The surface this binder covers is mostly β-sheet, bordered by helices and a short loop, and rich in aromatic and aliphatic side chains. It belongs to a juvenile hormone acid O-methyltransferase-like protein from Musca, possibly a single domain of it.

Target: MKGQFDHLLSFFCLQLIPNQRKAFQNIYSLLRPSGGNCLLTAFARSPYYDAYLHLSKTERWSSYMVDVEKYTCSWHYAYDPVGEVEEILGDCGFHDVHVQLRPTIYTYGSIEDFKKNMKAVSHYTHRIPAELQDEFMNNFAEAMIKAKPHFKFFNCVRQGAFNFPFEQLIIFARR

Starting minibinder, 73 residues: GPPPPFFPAVAVVRPATEEEKREYQEKFGGEPPDVTVDVEADGLTEEQQEALAEFIRELASFLFSGPVIVKFR

Computed backbone of the complex, before any changes:
């Protein structure tokens, strides 16, 4: 259905798509040629990825996580995710491009709430024997707490709450 | 507040209904928008829905000539 949409909006979808260039090309083709526009957000950088990458290298969990790189978005590794997205959007033919990388903290009411939510969206936990799943989620939460300070000095655990840091890409573009 | 991560959402843009305009006017006052951003997302609490709605309203000026109504399916 090419060229039929005046507007395309998606939130936290793009980081799940392995071929991001193809995804932007598809969005472009769906938008109306005379000024169709989009608002897209993605989960780009976070100690969330570092925590799972760490677990994937441990003897205890590695066999359940052989495909961890498939679920680690490339923007996490990028020196300049904004520049990469701007280049792709330009290559596709978009105009009026605005891309920002916004440091963001989402707060869960407790570490137990955080672990419950992460278990529900985990790519790995369902592969793990049921009796080990709580240990896995505990090890993941611990790895999050120990994550590097290059996302600024930051304590995930504060007064019972769990503060989840990430960098969010916010993308506007017009066909 | 920031929108919840890990809950993918997409949206359809459509004309606002008269009921939606009344609800907006009751909540925010003033002239209600003519456009509704109708969001499809599973598993969001009411608080999380409002966080995402506030985020969409913040960013609406990049997409639309004026404010928008945000509704969840």
């Amino acid at each position: 259905m090419k060229g039929q949409f005046d507007h395309l909006l998606s939130f936290f979808c793009l980081q799940l798509i392995p071929n991001q260039r193809k995804a932007f090309q598809n969005i472009y083709s769906l938008l109306r040629p005379s000024g169709g526009n989009c608002l897209l957000t993605a989960f780009a950088r976070s100690p969330y990825y570092d925590a799972y990458l760490h677990l994937s290298k441990t003897e205890r969990w590695s066999s359940y996580m052989v495909d961890v790189e498939k679920y680690t978005c490339s923007w996490h590794y990028a020196y300049d995710p904004v520049g990469e997205v701007e280049e792709i959007l330009g290559d596709c033919g978009f105009h009026d491009v605005h891309v920002q990388l916004r440091p963001t903290i989402y707060t869960y009411g407790s570490i137990e709430d955080f672990k419950k939510n992460m278990k529900a969206v985990s790519h790995y936990t369902h592969r793990i024997p049921a009796e080990l799943q709580d240990e896995f989620m505990n090890n993941f939460a611990e790895a999050m707490i120990k994550a590097k300070p290059h996302f600024k000095f930051f304590n995930c655990v504060r007064q019972g709450a769990f503060n989840f840091p990430f960098e969010q890409l916010i993308i506007f573009a017009r066909r | 507040g920031p929108p919840p991560p890990f809950f993918p959402a997409v949206a359809v843009v459509r004309p606002a209904t008269e009921e939606e305009k009344r609800e907006y006017q009751e909540k925010f006052g003033g002239e209600p928008p003519d456009v509704t951003v109708d969001v499809e997302a599973d598993g969001l609490t009411e608080e999380q829905q409002e966080a995402l709605a506030e985020f969409i309203r913040e960013l609406a000026s990049f997409l639309f000539s004026g404010p928008v109504i945000v509704k969840f399916r």

All structures and outcomes here are computed, and none is confirmed by experiment. Each design swaps binder residues in the reference, the best design so far, and is compared with it.

## Position 2

Pro2, in the binder's N-terminal loop, rests on the target's Thr104 and Tyr106. What happens on swapping Pro2 to Leu?

Result: Predicted binding is much weaker, with no reliable pose. Proline's ring restricts the backbone, which may help hold this loop in place. The starting design remains the reference.

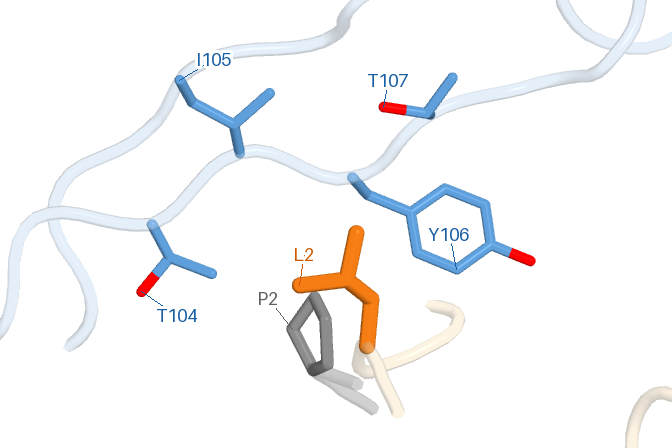
Pro2 to Leu near the target's Thr104 and Tyr106, with the old side chain gray, the new one orange and target residues blue. Throughout, dashed lines are the polar contacts of just the one model drawn; the discussion ignores those that don't recur across predictions.

## Positions 6 and 55

How does the binder fare with Phe6 to Asn in that loop and Phe55 to Tyr in its second helix?

Result: Computed binding goes up sharply, and this becomes the reference. Phe6 lay against the target's Phe43, Tyr48, Met118, Val121 and Phe164, of which Asn6 keeps only Val121. Phe55 touched the target's Thr41 and Ile170, whereas Tyr55 meets Phe12 and hydrogen-bonds to Thr41 and Gln168. The added hydroxyl plausibly suits those polar partners, but neither swap is tested alone.

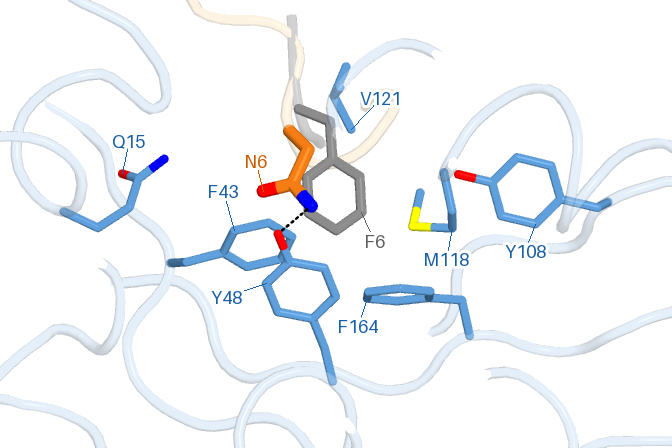
Phe6 to Asn among the target's Phe43, Tyr48, Met118, Val121 and Phe164.

## Positions 48 and 62

What about Gln48 to Ile with Phe62 to Val, both in the second helix?

Result: The design ranks lower. Ile48 still touches the target's Asn117 but cannot make glutamine's hydrogen bond to it. The smaller Val62 loses phenylalanine's contact with the target's His98 and Phe172. Either loss could be responsible.

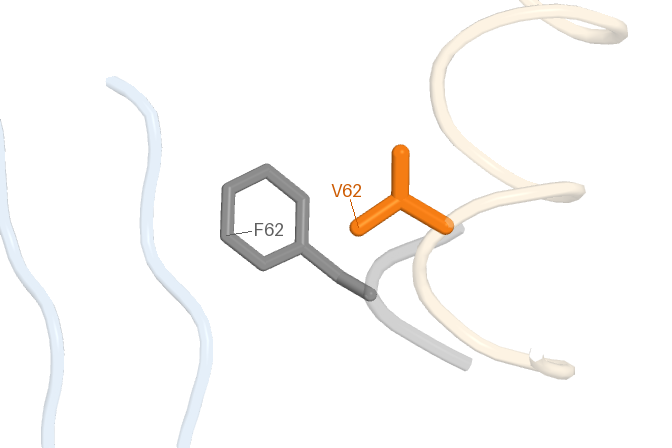
Phe62 to Val, with the old binder overlaid on the new pose and no target residue near enough to draw.

## Positions 10 and 11

In the binder's first strand, what follows from Val10 to Lys and Ala11 to Ile?

Result: The pair is computed to be highly unfavorable, and no dependable pose emerges. Val10 only grazed the target, while Ala11 touched the target's Leu9 and hydrogen-bonded to it, backbone to backbone. Larger side chains may disturb this strand pairing.

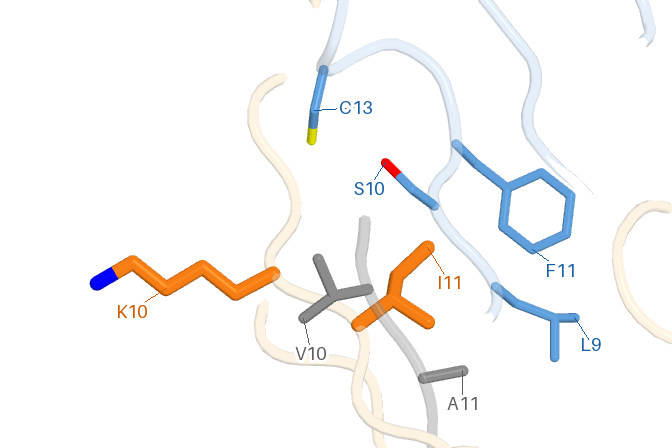
Val10 to Lys and Ala11 to Ile beside the target's Leu9, Ser10, Phe11 and Cys13.

## Position 11

And if the only swap is Ala11 to Leu?

Result: Predicted binding is far weaker, again without a trustworthy pose. A change at position 11 is thus enough by itself. Alanine's methyl group probably fits against the target's Leu9 where bulkier groups do not.

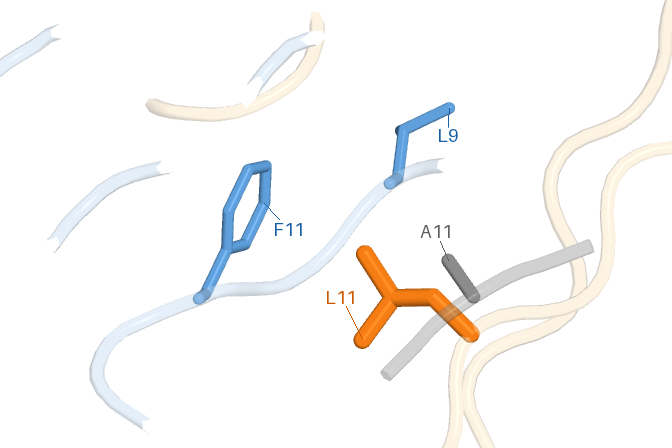
Ala11 to Leu next to the target's Leu9 and Phe11.

## Position 58

Glu58, in the second helix, forms a salt bridge with the target's Arg102. What does Glu58 to Asp do?

Result: Computed binding goes down. Asp58 keeps the negative charge but makes no lasting target contact. One methylene shorter, it probably falls short of the arginine.

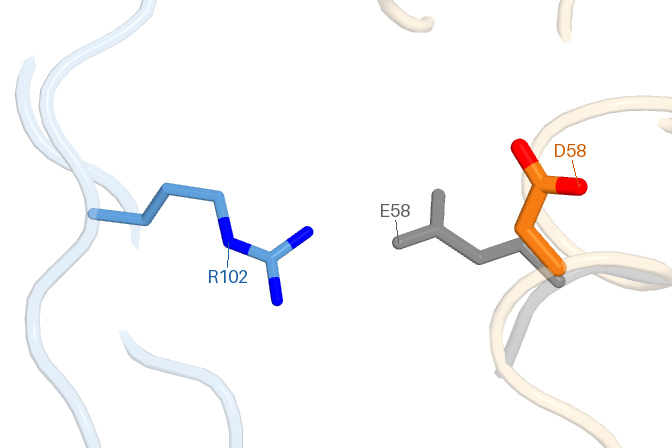
Glu58 to Asp with the target's Arg102.

## Position 59

How does the neighboring swap, Leu59 to Met, compare?

Result: It is inferior by the score. Leu59 sits against the target's Leu39 and Ile170, and Met59 retains only Ile170. The binder's Phe62 picks up the target's Leu39, but its Ala11 and Val13 stop packing against the target's Leu9. Leucine's branched shape seems to fit this hydrophobic patch better.

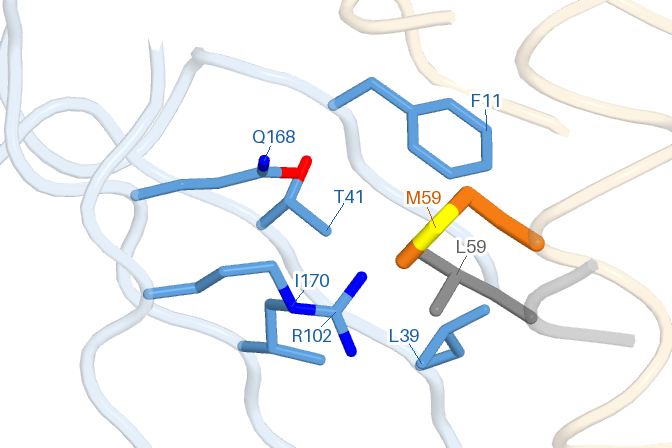
Leu59 to Met near the target's Leu39, Thr41 and Ile170.

## Position 58 again

What is the effect of Glu58 to Trp?

Result: This design ranks far lower and yields no convincing pose. A bulky, neutral ring cannot form a salt bridge with the target's Arg102. Together with the aspartate design, this suggests that both charge and reach matter.

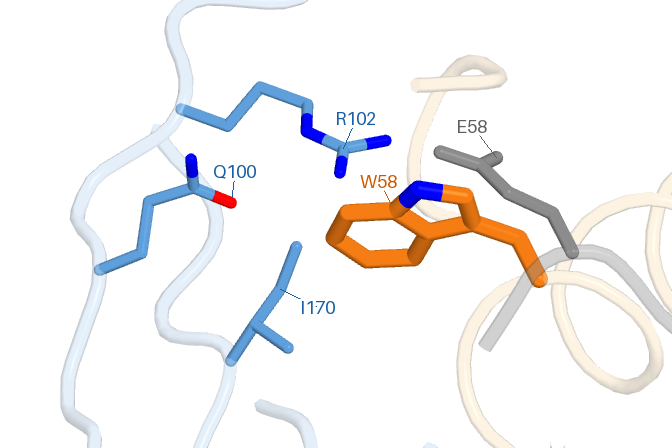
Glu58 to Trp, overlaid on the reference pose near the target's Gln100, Arg102 and Ile170.

## Positions 2 and 62

On the present reference, what comes of Pro2 to Leu combined with Phe62 to Ile?

Result: Computed binding goes down steeply. Leu2 keeps the target's Thr104 and Tyr106 but loses Ile105, while Ile62 keeps the target's Phe172 but loses His98. New binder loop contacts with the target's Phe12 and Asn117 apparently do not compensate. Each swap's share is unknown, though Leu2 also fares poorly in the starting design.

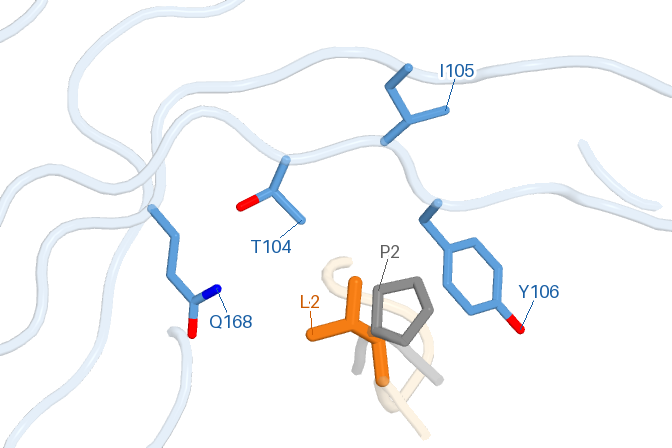
Pro2 to Leu beside the target's Thr104, Ile105 and Tyr106.

## Positions 3 and 8

Where do the loop swaps Pro3 to Ser and Pro8 to Val lead?

Result: Predicted binding is much weaker, and the binder cannot be placed with confidence. Pro3 lay on the target's Phe12, and Pro8 on its Cys13 and Leu16. Removing these rings may loosen the loop as well as its packing, but the swaps cannot be judged separately.

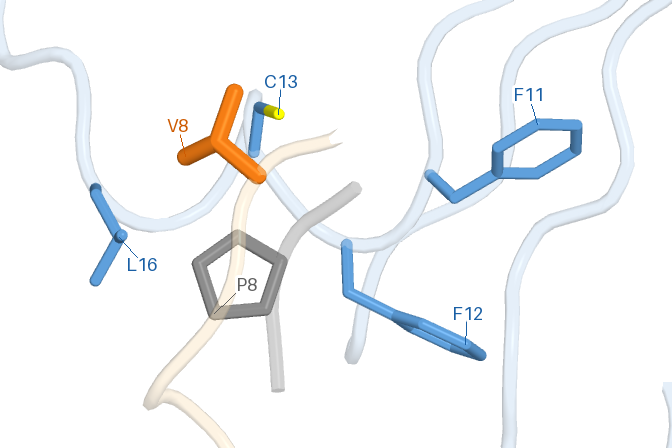
Pro8 to Val near the target's Phe11, Phe12, Cys13 and Leu16.

## Position 2 again

What does a charged residue do here, with Pro2 to Lys?

Result: The swap is computed to be unfavorable. Proline lay against the target's Thr104, Ile105 and Tyr106, whereas lysine merely brushes Ile105 and Tyr106. Since leucine also ranks below proline, the compact, rigid ring probably matters more than hydrophobicity alone.

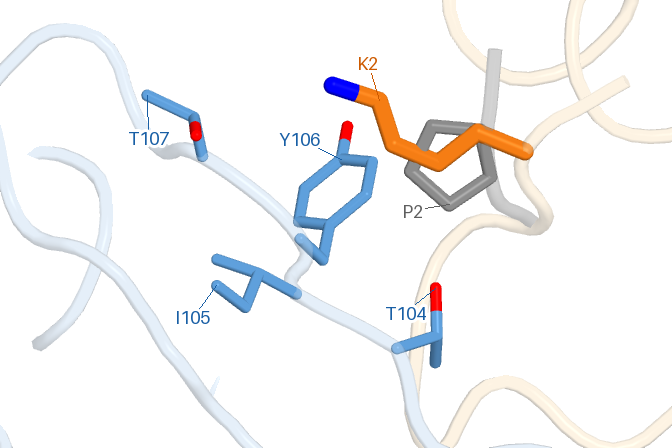
Pro2 to Lys alongside the target's Thr104, Ile105 and Tyr106.

## Positions 13 and 37

What if the first strand takes Val13 to Asn and the second takes Val37 to Ile?

Result: The design is inferior by the score. Val13 contacted the target's His7 and Leu9, but polar Asn13 only skims His7. Ile37 touches the target's Leu9 just as valine did. The contacts point toward position 13, though no design isolates it.

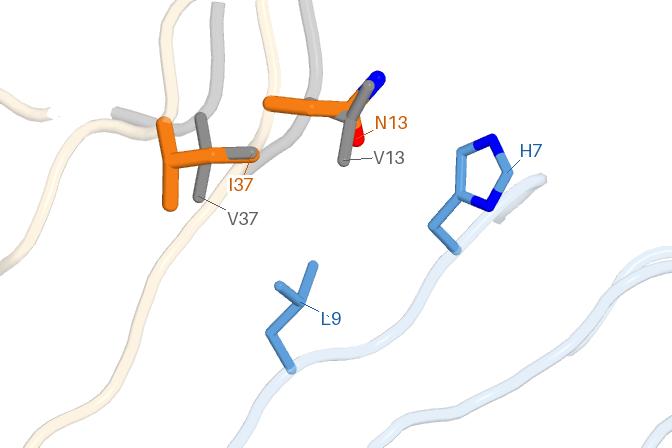
Val13 to Asn and Val37 to Ile by the target's His7 and Leu9.

## Positions 9 and 37

In the same strands, how do Ala9 to Gln and Val37 to Met turn out?

Result: They rank much lower, leaving no reliable pose. Ala9 touched the target's Phe11 and paired with its backbone, while Val37 met the target's Leu9. Either longer side chain might crowd the paired strands.

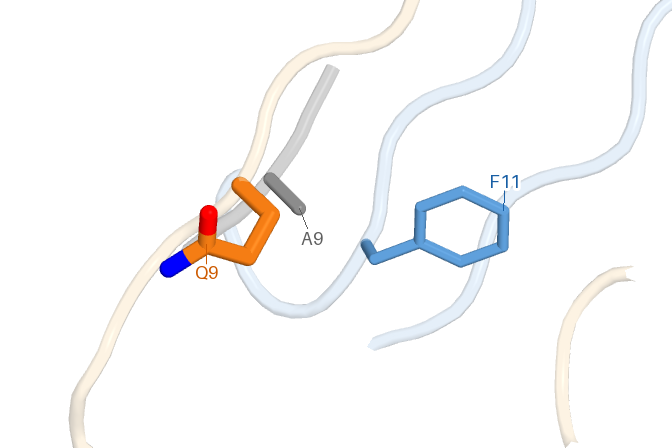
Ala9 to Gln next to the target's Phe11.

## Position 59 again

Back in the second helix, what happens with Leu59 to Thr?

Result: Predicted binding is far weaker. Thr59 loses the target's Ile170 and scarcely reaches its Leu39 or Phe11. The binder's Tyr55 also loses its hydrogen bond to the target's Thr41. Short, polar threonine presumably fills this patch even less well than methionine.

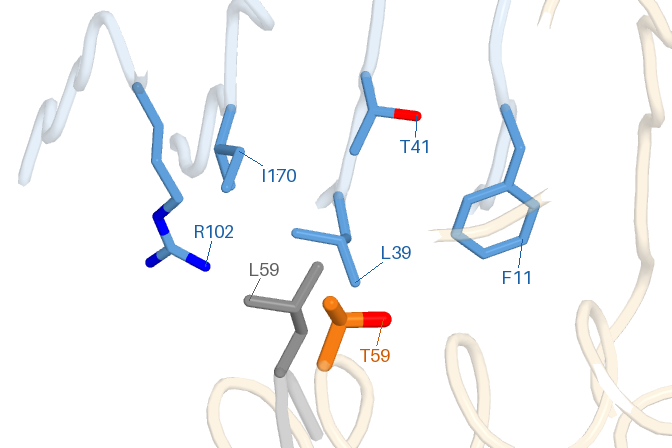
Leu59 to Thr among the target's Phe11, Leu39, Thr41 and Ile170.

## Position 52

Leu52, also in the second helix, makes no consistent target contact in the reference. What does Leu52 to Tyr bring?

Result: Predicted binding is stronger, and this becomes the reference. Tyr52 packs against the target's Phe11 and Phe12. Its longer, aromatic side chain likely spans a gap that leucine left open.

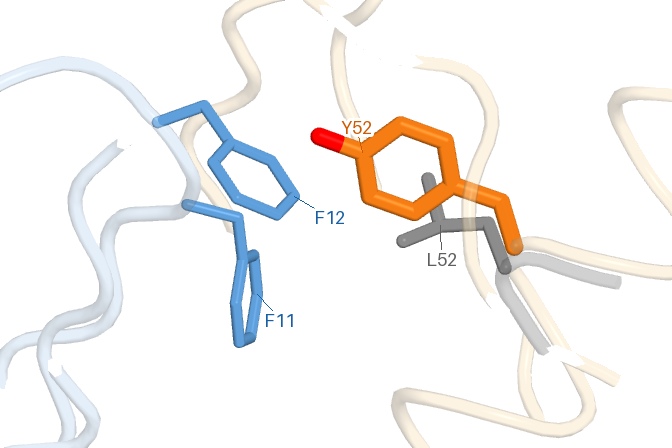
Leu52 to Tyr beside the target's Phe11 and Phe12.

## What this target wants

The best design carries Phe6 to Asn, Phe55 to Tyr and Leu52 to Tyr. It ranks far above the start, and its interface is predicted with confidence.

Final sequence: GPPPPNFPAVAVVRPATEEEKREYQEKFGGEPPDVTVDVEADGLTEEQQEAYAEYIRELASFLFSGPVIVKFR

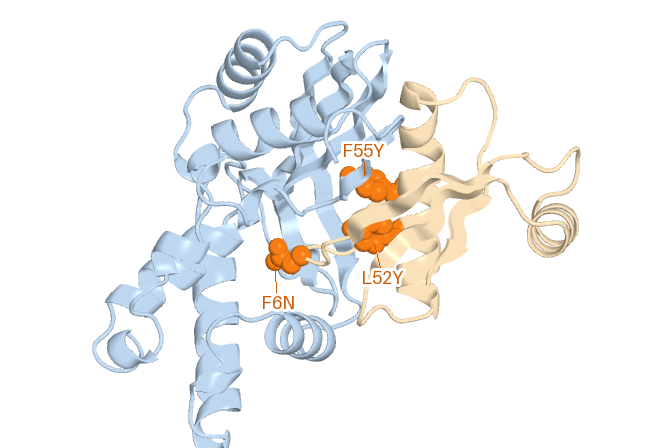
The final complex, with the target pale blue, the binder pale orange and side chains that differ from the start as orange spheres.

Along the binder's second helix, the predictions favor an aromatic Tyr52 against the target's Phe11 and Phe12, the charge and reach of Glu58 for the target's Arg102, and a branched, hydrophobic Leu59 on the target's Leu39 and Ile170. They also favor Tyr55, hydrogen-bonded to the target's Thr41 and Gln168, though only tested together with the binder's Asn6. Paired swaps tentatively support keeping the binder's Gln48 and Phe62.

In the binder's first strand, the predictions favor a small Ala11 and probably Ala9, whose backbones pair with the target's Leu9 and Phe11, with a nonpolar Val13 nearby. In the binder's loop they favor Pro2 and, less certainly, Pro3 and Pro8. They argue against adding bulk where the strands pair, replacing those prolines, or shortening side chains that already reach the target.